The target was a DNA-binding transcriptional regulator of the MarR family, from Pseudomonadota. The binder was an antibody Fv, with a heavy chain (H:) and a light chain (L:). Residues carrying either prefix belong to the binder, residues without one belong to the target, and each chain is numbered sequentially.

Target sequence: MKLARETLSDADYEALANLRYTLRRFMDFSTSAAQEEGLPSQQHQALLAIRGYRGEEPMTIGVLAEKLLIAPHSTSELVHRLVLAGYVTRRSDPADKRRQTLELTDRADDLLRRLSAIHLTEVRDMAPRLIELLSDLQKDR

Starting design: VH: QVQLVQSGAELKKPGSSVKVSCKASGYDIALHRANWVKQAPGQGLEWIGRILAIFGSVHYNQDFKDKATLTVDKSTNTAYMELSSLRSEDTAVYYCARGGLFQLSDWGQGTLVTVSS VL: DIQMTQSPSTLSASVGDRVTITCKASENINIDLSWYQQKPGKAPKLLIYGANFRQTGVPSRFSGSGSGTDFTLTISSLQPDDFATYYCGQLMKPPFTFGQGTKVEVK

Modelled complex:
């Protein structure tokens, strides 16, 4: 363990608190933005995980569960809701007919594009503040 | 370079309406919140509302809910605020401002609306 | 609605003075406070947001502090360009609200 000062400064506590609060405000915005489109936060996370997947394996319920860090049965229930909502389809894998791959519908892709555009805008707007907070916390005294 | 240019001053009679424009350059107005702020002569700042056009969402200050209507024309990258049923207390400078989660970062130059008999 | 109260309403100062303006929120707004400068006939200009983060291009003599309900804008050495009216504003919860302003004028 590197030898650091045994005590944190008041400025260190302030920076940690401000970082956590700033991230909380962003997550609250993200939840609210999705909710204005009728999309629960976990469904939004699932759609983004499916859309951003670049792995070699097909996007399956197992892969999605790993990306979302939730149990496979919970993921299966989530996928069922996404299929009923018209956001996801299941397709048979040509290479393995027992395997079902997950794909976004056009409706889901359009919704996700709009949500992702505003999220990226917000990340860019707050980036200078986040960089400053992280830089301050990285420094040893 | 972000810029917001508003339409010119307006002299209006009570009971009429006015539509103030706010043209954005250097960014896509539909992807950012367009805020409107009132400043009556010699007074402070009063938030009217905001519009985020990509979601079609508008939030109004309750005090302006029946007074102001906010819209965006994406094809001209322009936000609009319409004030209805004008009265003398509506005399003010009206600003548009680009907002994020934490700030109103860029402001238009303001539009003076004067309501007099 | 969250009320924002600034003090003082008017402040007379000389170039070189340290100027302090306070802003009090009627309820906890954490760090969701911003400061704006306005000169006569001009639009407000963002100085500080997140209680203490200077907007790009704002001189380092401007600093902000506070959290919760009590906030301070400090100008460490007043310059001729700094005679203006200053507003605090909260962006935590709609309707967004501003203080009534503090006019900093030549002594």
């Amino acid at each position: 363990m590197k030898l650091a000062r045994e005590t944190l400064s008041d400025a260190d506590y302030e920076a940690l608190a401000n970082l956590r609060y700033t991230l909380r405000r962003f997550m609250d915005f993200s939840t609210s933005a999705a909710q204005e489109e009728g999309l629960p936060s976990q469904q939004h996370q699932a759609l983004l995980a499916i859309r951003g997947y670049r792995g070699e394996e097909p996007m399956t319920i197992g892969v999605l569960a790993e990306k979302l860090l939730i149990a496979p049965h919970s993921t299966s229930e989530l996928v069922h809701r996404l299929v009923l909502a018209g956001y996801v389809t299941r397709r048979s894998d040509p290479a393995d007919k027992r395997r079902q791959t997950l794909e976004l519908t056009d409706r889901a892709d359009d919704l996700l594009r709009r949500l992702s555009a505003i999220h990226l805008t917000e990340v860019r707007d707050m980036a200078p503040r986040l960089i400053e907070l992280l830089s301050d916390l990285q420094k040893d005294r | 370079q972000v810029q917001l240019v508003q339409s010119g001053a307006e002299l209006k009679k009570p009971g009429s309406s006015v539509k103030v424009s706010c043209k954005a350059s250097g960014y896509d107005i539909a992807l950012h919140r367009a805020n409107w702020v009132k400043q009556a002569p010699g007074q402070g700042l009063e938030w009217i509302g905001r519009i985020l056009a990509i979601f079609g969402s508008v939030h109004y200050n309750q005090d302006f809910k029946d007074k102001a209507t906010l819209t965006v024309d994406k094809s001209t990258n322009t936000a609009y605020m319409e004030l209805s049923s004008l009265r003398s207390e509506d005399t003010a400078v009206y600003y548009c401002a680009r907002g994020g989660l934490f700030q109103l970062s860029d402001w238009g130059q303001g539009t003076l609306v004067t309501v007099s008999s | 609605d969250i009320q924002m109260t600034q003090s003082p309403s008017t402040l007379s100062a000389s170039v070189g003075d340290r100027v302090t303006i306070t802003c009090k929120a009627s309820e906890n707004i954490n760090i969701d406070l911003s400061w704006y400068q306005q000169k006569p006939g001009k639009a407000p200009k963002l100085l500080i947001y997140g209680a203490n983060f200077r907007q790009t291009g704002v001189p380092s003599r401007f600093s902000g502090s506070g959290s919760g309900t009590d906030f301070t804008l400090t100008i460490s050495s007043l310059q001729p360009d700094d005679f203006a009216t200053y507003y605090c504003g909260q962006l935590m919860k709609p309707p967004f609200t501003f203080g009534q302003g503090t006019k900093v004028e030549v002594k």

The starting design sat across a helical surface of the target, and both chains contributed. From the first heavy-chain loop, H:His32 rested against Thr121 and H:Arg33 formed a salt bridge with Glu122. From the second, H:Leu52 met Ile118, H:Ile54 lay along Arg114, and H:Phe55 filled a patch made by Ala33, Glu37, Leu115 and Ile118. The third loop placed H:Leu101 against Phe26, Phe29 and Glu122, with its backbone hydrogen-bonded to Arg25, while H:Phe102 contacted Thr22, Arg25 and Met126. On the light chain, L:Asn30, L:Ile31 and L:Asp32 gathered around Tyr21, and L:Asp32 also formed a salt bridge with Arg25. L:Phe53 covered Pro128, Arg129 and Glu132.

All structures and rankings here were computed, not measured, so whether any of these designs truly binds is unknown. Each variant was compared with the parent sequence, meaning the highest-ranking design up to that point.

## Variant 1: L:N30A + L:M92Q

Two light-chain loop positions were changed. In the parent sequence, L:Asn30 lay against Tyr21, and L:Met92, in the third loop, made only slight contact with Tyr21 and Arg25.

The variant ranked level with the parent sequence, which was kept. L:Ala30 still touched Tyr21, and L:Gln92 gained a hydrogen bond to the same residue. The likely reason for so little change is that the smaller alanine kept the existing contact, while one added polar contact at the edge counted for little.

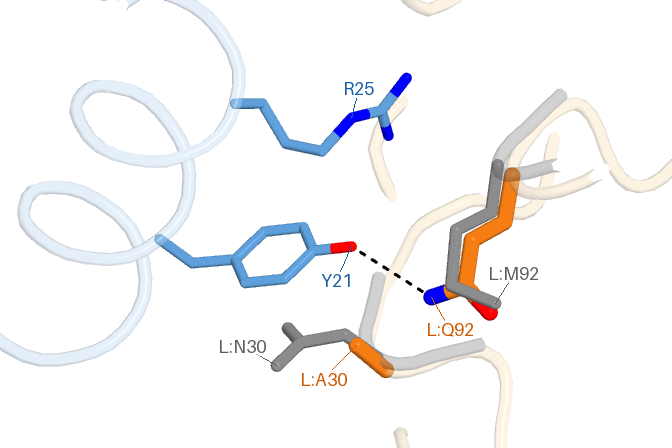
Close-up of L:N30A and L:M92Q near Tyr21 and Arg25, with the old side chains in gray, the new ones in orange and the target residues in blue. In every panel, a dashed line is a polar contact in that particular model; the text counts only contacts that most of the models share.

## Variant 2: L:N30T + L:Y49I

L:Asn30 was changed again, this time to threonine, together with the framework residue L:Tyr49, which grazed Asp125 and Arg129.

This variant was inferior by the score, and the parent sequence stayed in place. L:Thr30 kept its contact with Tyr21 and added a hydrogen bond to it, so the visible loss lay at position 49, where L:Ile49 retained only a faint touch on Arg129. Isoleucine lacks tyrosine's aromatic ring and hydroxyl, which may have mattered beside these charged residues, but the two substitutions were not separated.

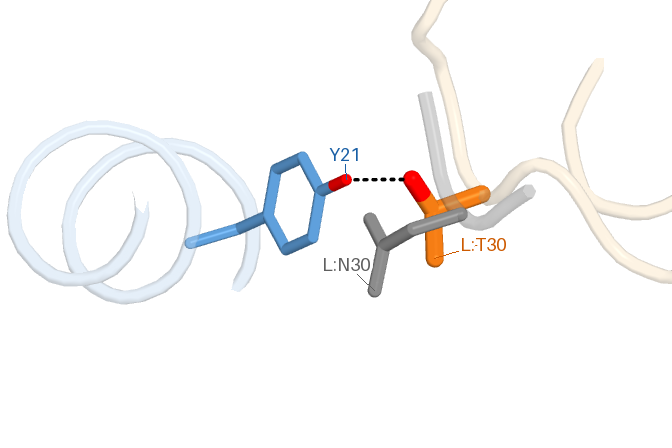
Close-up of L:N30T beside Tyr21.

## Variant 3: H:L101I + H:Q103R

Both substitutions fell in the third heavy-chain loop. H:Leu101 sat against Phe26, Phe29 and Glu122 and used its backbone to hydrogen-bond Arg25. H:Gln103 lay near Asp125 with little real contact.

By the score this variant was superior, and it became the new parent sequence. H:Ile101 kept the earlier contacts, also touched Arg25, and gained a backbone hydrogen bond to Glu122. H:Arg103 formed a salt bridge with Asp125 and a hydrogen bond to that residue's backbone. Opposite charges probably favored arginine over glutamine here, although the pair was tested together and the share of each substitution is unknown.

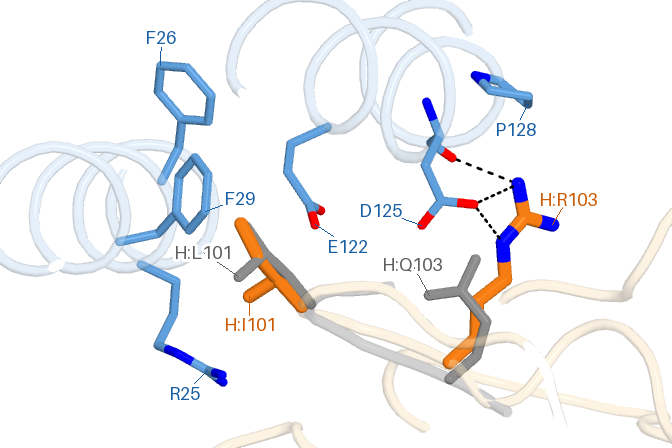
Close-up of H:L101I and H:Q103R with Arg25, Phe26, Phe29, Glu122, Asp125 and Pro128.

## Variant 4: L:F53K

L:Phe53, in the second light-chain loop, covered Pro128, Arg129 and Glu132. Lysine replaced its aromatic ring with a long, positively charged chain.

No real difference in rank resulted, and the parent sequence was retained. L:Lys53 reached the same three residues and added a salt bridge with Glu132. The new charge pairing may simply have offset the loss of the ring's hydrophobic surface.

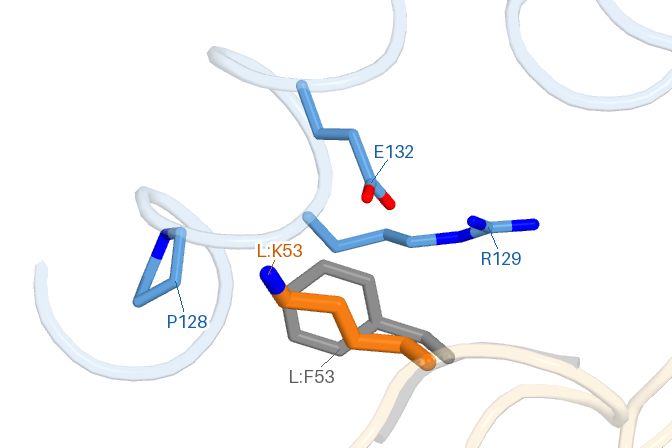
Close-up of L:F53K with Pro128, Arg129 and Glu132.

## Variant 5: L:N52D

Next door, L:Asn52 made a hydrogen bond to Arg129. Aspartate is nearly the same size but carries a negative charge.

The variant scored on a par with the parent sequence, which was not replaced. The hydrogen bond to Arg129 disappeared, and L:Asp52 instead lay close to Glu14, a residue of the same charge. Both changes look unfavorable, so the contacts do not explain why the rank held; the position may simply carry little weight.

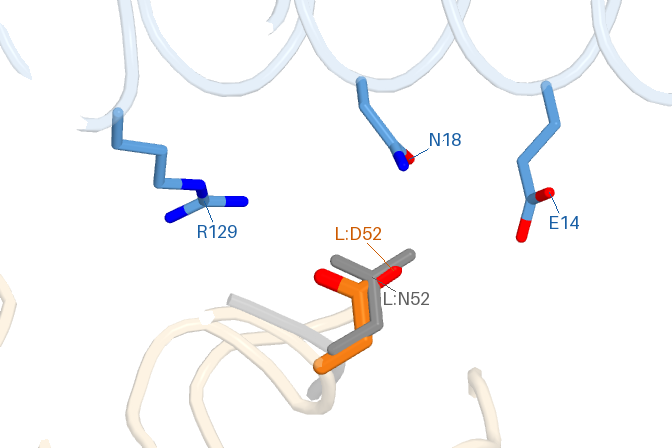
Close-up of L:N52D with Glu14, Asn18 and Arg129.

## Variant 6: H:R33F

In this parent sequence, H:Arg33 of the first heavy-chain loop was modelled against Phe29. The substitution exchanged its charged chain for an aromatic ring.

The rank was essentially unchanged, and the parent sequence carried on. H:Phe33 also rested on Phe29. Elsewhere, H:Leu52 lost its contact with Ile118, and H:Ile101 lost those with Arg25 and Phe26. A ring can replace the hydrophobic part of arginine against a phenylalanine, which may have balanced these losses.

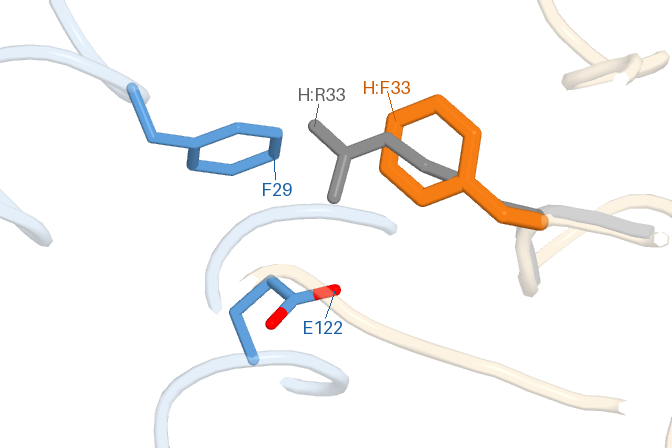
Close-up of H:R33F with Phe29 and Glu122.

## Variant 7: H:I101K

H:Ile101 contacted Arg25, Phe26, Phe29 and Glu122, and its backbone hydrogen-bonded Arg25 and Glu122. Lysine brought a longer, positively charged chain to this position.

The variant ranked far lower than the parent sequence and was set aside. H:Lys101 formed a salt bridge with Glu36, but all the contacts listed for isoleucine were gone, and H:Phe102 no longer touched Thr22. One salt bridge probably could not repay moving a charged group into a place that had suited a hydrophobic one.

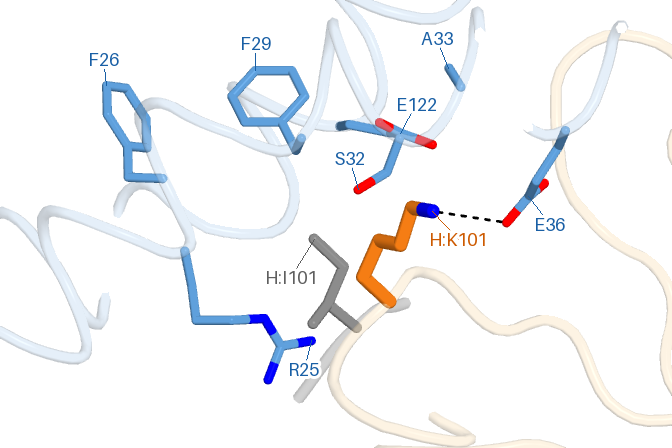
Close-up of H:I101K with Arg25, Phe26, Phe29, Ser32, Ala33, Glu36 and Glu122.

## Variant 8: H:I101R + L:G50S

Position H:101 was changed to arginine, alongside a small substitution at L:Gly50, which only brushed Arg129.

Affinity was expected to be greatly reduced, and the parent sequence remained. H:Arg101 kept its backbone hydrogen bond to Arg25 and its contacts with Phe29 and Glu122, but lost the backbone bond to Glu122 and the contact with Phe26. L:Ser50 touched Arg129 as lightly as glycine had. Repulsion between H:Arg101 and nearby Arg25 is the likelier cause, though the pair was not separated.

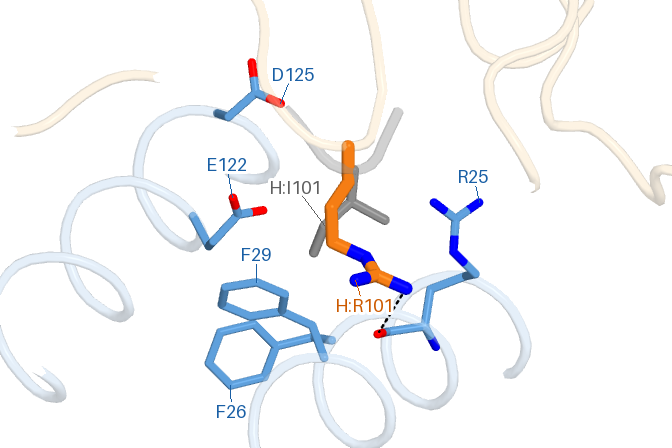
Close-up of H:I101R with Arg25, Phe26, Phe29, Glu122 and Asp125.

## Variant 9: H:I101H

Histidine was then tried at the same position, alone. It is smaller than lysine or arginine but still polar, and it replaced the same set of isoleucine contacts.

It ranked lower than the parent sequence, which was kept. H:His101 retained the backbone hydrogen bond to Arg25 and the contact with Phe29, but not the contacts with Arg25, Phe26 and Glu122 or the backbone bond to Glu122. A backbone hydrogen bond from L:Leu91 to Arg25 was also lost. A polar ring was probably a poorer partner for this partly aromatic surface than isoleucine.

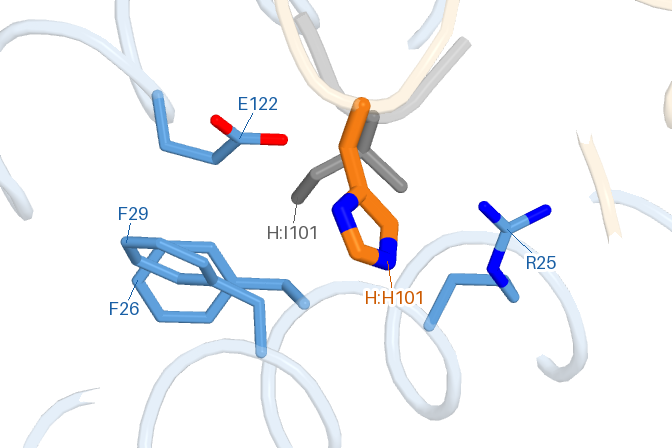
Close-up of H:I101H with Arg25, Phe26, Phe29 and Glu122.

## Variant 10: H:I101Y

Tyrosine offered position H:101 a larger aromatic ring, again in place of isoleucine and its contacts with Arg25, Phe26, Phe29 and Glu122.

This substitution, too, was expected to reduce affinity, and it was not carried forward. Both backbone hydrogen bonds survived, but the side chain met only Phe29, while L:Ile31 gained a contact with Arg129. The size of the ring, or its hydroxyl group, may have fitted this space less well than the compact isoleucine.

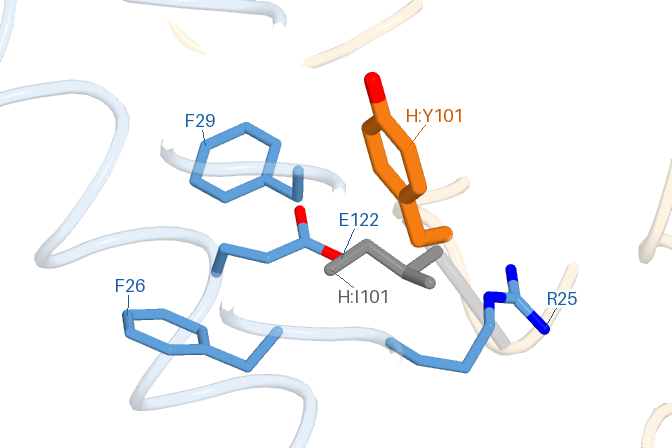
Close-up of H:I101Y with Arg25, Phe26, Phe29 and Glu122.

## Variant 11: H:R103E

H:Arg103 held Asp125 through a salt bridge and a hydrogen bond to its backbone. Glutamate reversed the charge on the binder's side.

The variant was inferior by the score, leaving the parent sequence unchanged. H:Glu103 had no lasting contact with the target. H:Phe55 gained a contact with Glu36, while L:Leu91 lost its backbone hydrogen bond to Arg25. A negative side chain would be expected to repel Asp125, and here the substitution stood alone.

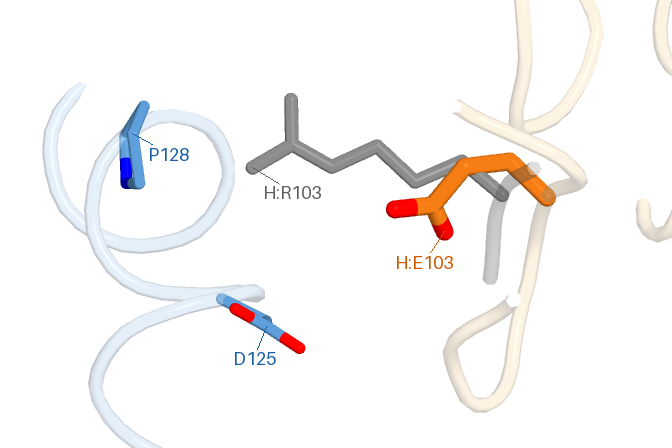
Close-up of H:R103E with Asp125 and Pro128.

## Variant 12: H:G100T

H:Gly100, having no side chain, passed close to Glu122 and Asp125 with little contact. Threonine added a small group carrying both a methyl and a hydroxyl.

The variant ranked higher and became the new parent sequence. H:Thr100 rested against Glu122 and Asp125 and hydrogen-bonded Asp125. There were losses as well: H:Ile101 gave up its contacts with Arg25 and Phe26, and L:Leu91 its backbone hydrogen bond to Arg25. The new contacts with the two acidic residues probably outweighed them.

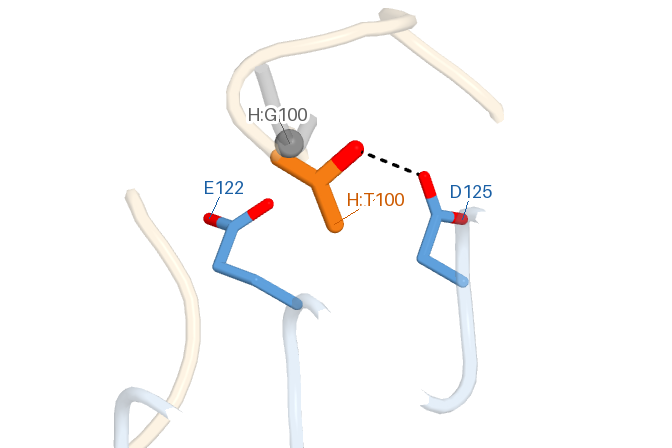
Close-up of H:G100T with Glu122 and Asp125.

## Variant 13: L:F53M

L:Phe53, still covering Pro128, Arg129 and Glu132, was replaced by methionine, which is hydrophobic but flexible and not aromatic.

The two designs ranked about equally, so the parent sequence stood. L:Met53 touched the same three residues. Hydrophobic bulk, rather than an aromatic ring as such, may be enough here.

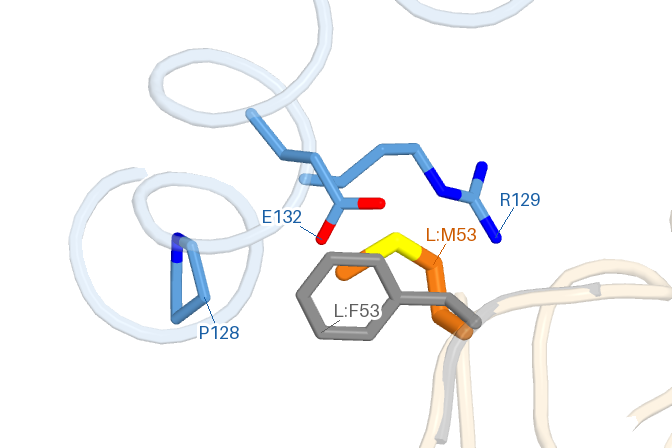
Close-up of L:F53M with Pro128, Arg129 and Glu132.

## Variant 14: H:I54Q

H:Ile54, in the second heavy-chain loop, lay along Arg114. Glutamine is longer and polar.

Its rank matched that of the parent sequence, which was retained. H:Gln54 left Arg114 and met Ile118 instead, and H:Leu31 also gained a contact with Ile118. These exchanged contacts may have balanced out.

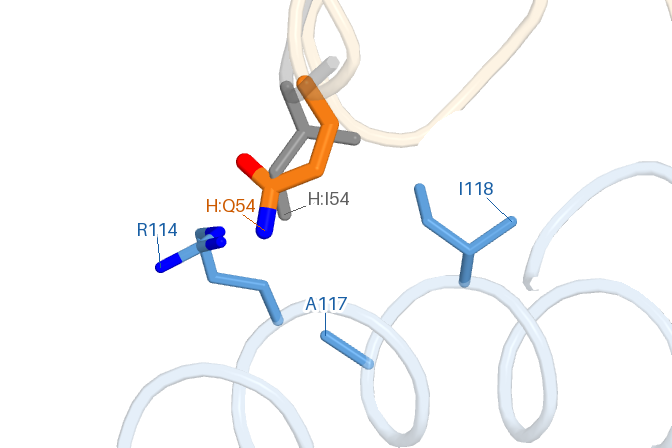
Close-up of H:I54Q with Arg114, Ala117 and Ile118.

## Variant 15: H:R103Y + L:F53N

One substitution removed the charge of H:Arg103, which lay against Asp125 and formed a salt bridge with it. The other replaced L:Phe53, over Pro128, Arg129 and Glu132, with the small, polar asparagine.

The combination ranked far lower, and the parent sequence was kept. H:Tyr103 scarcely met Asp125, and L:Asn53 made only weak contact with Arg129 and Glu132. H:Thr100 lost its contact with Glu122 and its hydrogen bond to Asp125, and H:Phe102 its contact with Thr22. H:Arg98 formed a salt bridge with Asp125, and L:Tyr49 gained a contact with Arg129, evidently without making up the difference. Lost charge pairing and lost side-chain bulk could each have contributed, and the variant cannot divide the blame.

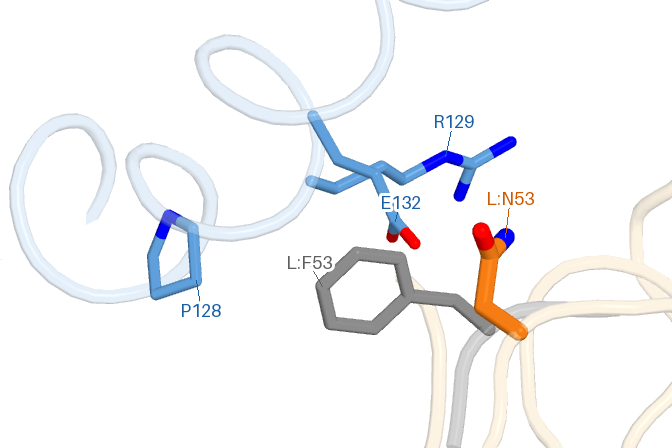
Close-up of L:F53N with Pro128, Arg129 and Glu132.

## Variant 16: H:R33M + L:G50V

H:Arg33, here forming a salt bridge with Glu122, was changed to the uncharged methionine. L:Gly50, which hardly touched Arg129, was changed to valine.

Taken together, the substitutions left the rank about where it was, and the parent sequence was not replaced. H:Met33 made only faint contact with Phe29 and Glu122, whereas L:Val50 settled against Arg129. H:Ile101 regained contacts with Arg25 and Phe26 but lost its backbone hydrogen bond to Arg25. The gains may have offset the missing salt bridge.

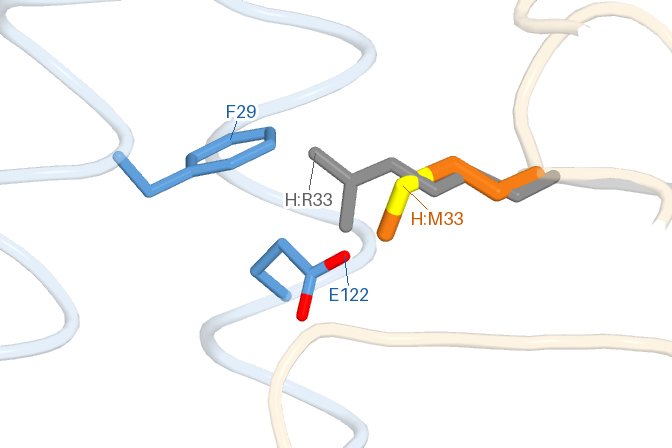
Close-up of H:R33M with Phe29 and Glu122.

## Variant 17: H:L52R + H:R103P

H:Leu52 lay against Ile118, and H:Arg103 held Asp125 through its salt bridge. The first substitution put a charge in place of a hydrophobic side chain; the second removed a charge and introduced a rigid proline.

The variant ranked far lower, and the parent sequence was kept. Neither new residue could be placed reliably in the model, so no contacts can be assigned to them. Losing both the hydrophobic contact and the charge pairing is a plausible reason, but the two effects were not separated.

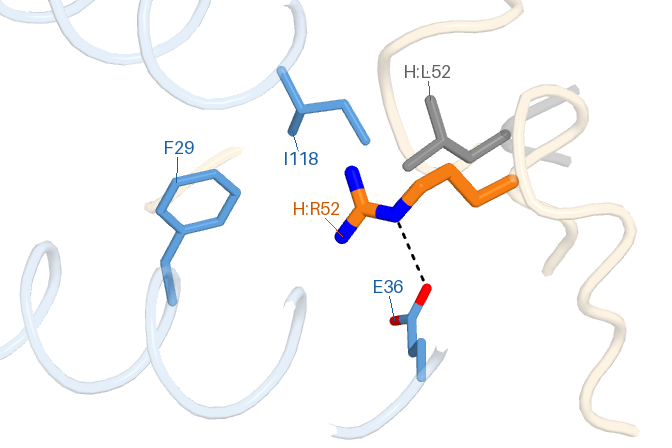
Close-up of H:L52R with Phe29, Glu36 and Ile118.

## The highest-ranking design

The highest-ranking design was the parent sequence after H:G100T, which differed from the starting design by H:G100T + H:L101I + H:Q103R. It ranked above the start, and its interface was predicted with confidence.

Final design: VH: QVQLVQSGAELKKPGSSVKVSCKASGYDIALHRANWVKQAPGQGLEWIGRILAIFGSVHYNQDFKDKATLTVDKSTNTAYMELSSLRSEDTAVYYCARGTIFRLSDWGQGTLVTVSS VL: DIQMTQSPSTLSASVGDRVTITCKASENINIDLSWYQQKPGKAPKLLIYGANFRQTGVPSRFSGSGSGTDFTLTISSLQPDDFATYYCGQLMKPPFTFGQGTKVEVK

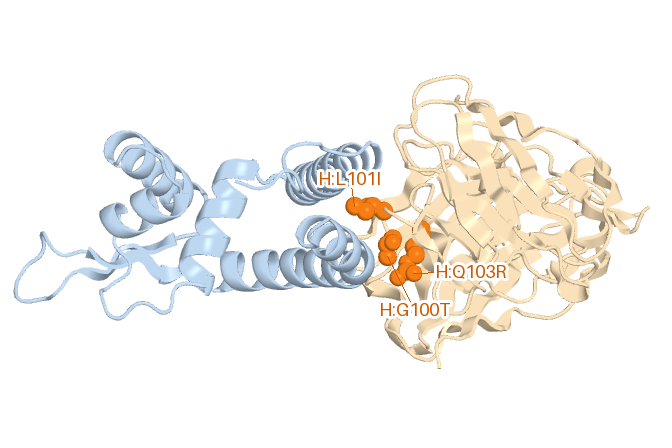
The whole final complex, with the target in pale blue, the binder in pale orange and the side chains that differ from the start shown as orange spheres.

## What this target wants from a binder

The predictions favored a third heavy-chain loop that combined a compact hydrophobic residue with partners for the target's acidic residues. At H:101, isoleucine outranked lysine, histidine and tyrosine when each was tested alone, and arginine did poorly in a pair. Charged, polar or bulky aromatic side chains are therefore best avoided there. Isoleucine's advantage over leucine remains unproven, because that substitution came with H:Q103R.

At H:103, facing Asp125, the predictions favored a positive charge. Glutamate alone ranked lower, and tyrosine and proline appeared only in pairs that fell far. At H:100, threonine outranked glycine on its own, which supports a small side chain able to hydrogen-bond near Glu122 and Asp125.

Other positions looked more tolerant. L:53 accepted phenylalanine, methionine or lysine over Pro128, Arg129 and Glu132; asparagine is doubtful, having been tested only alongside H:R103Y. H:33 accepted phenylalanine, and methionine when paired with L:G50V, so its salt bridge with Glu122 did not appear essential. H:I54Q and L:N52D also left the rank unchanged.

Two cautions rest on paired substitutions alone: keeping H:Leu52 against Ile118 and L:Tyr49 near Arg129 seems prudent. H:Phe55, H:Phe102 and L:Asp32 made prominent predicted contacts but were never varied, so their importance is still only an inference from the model.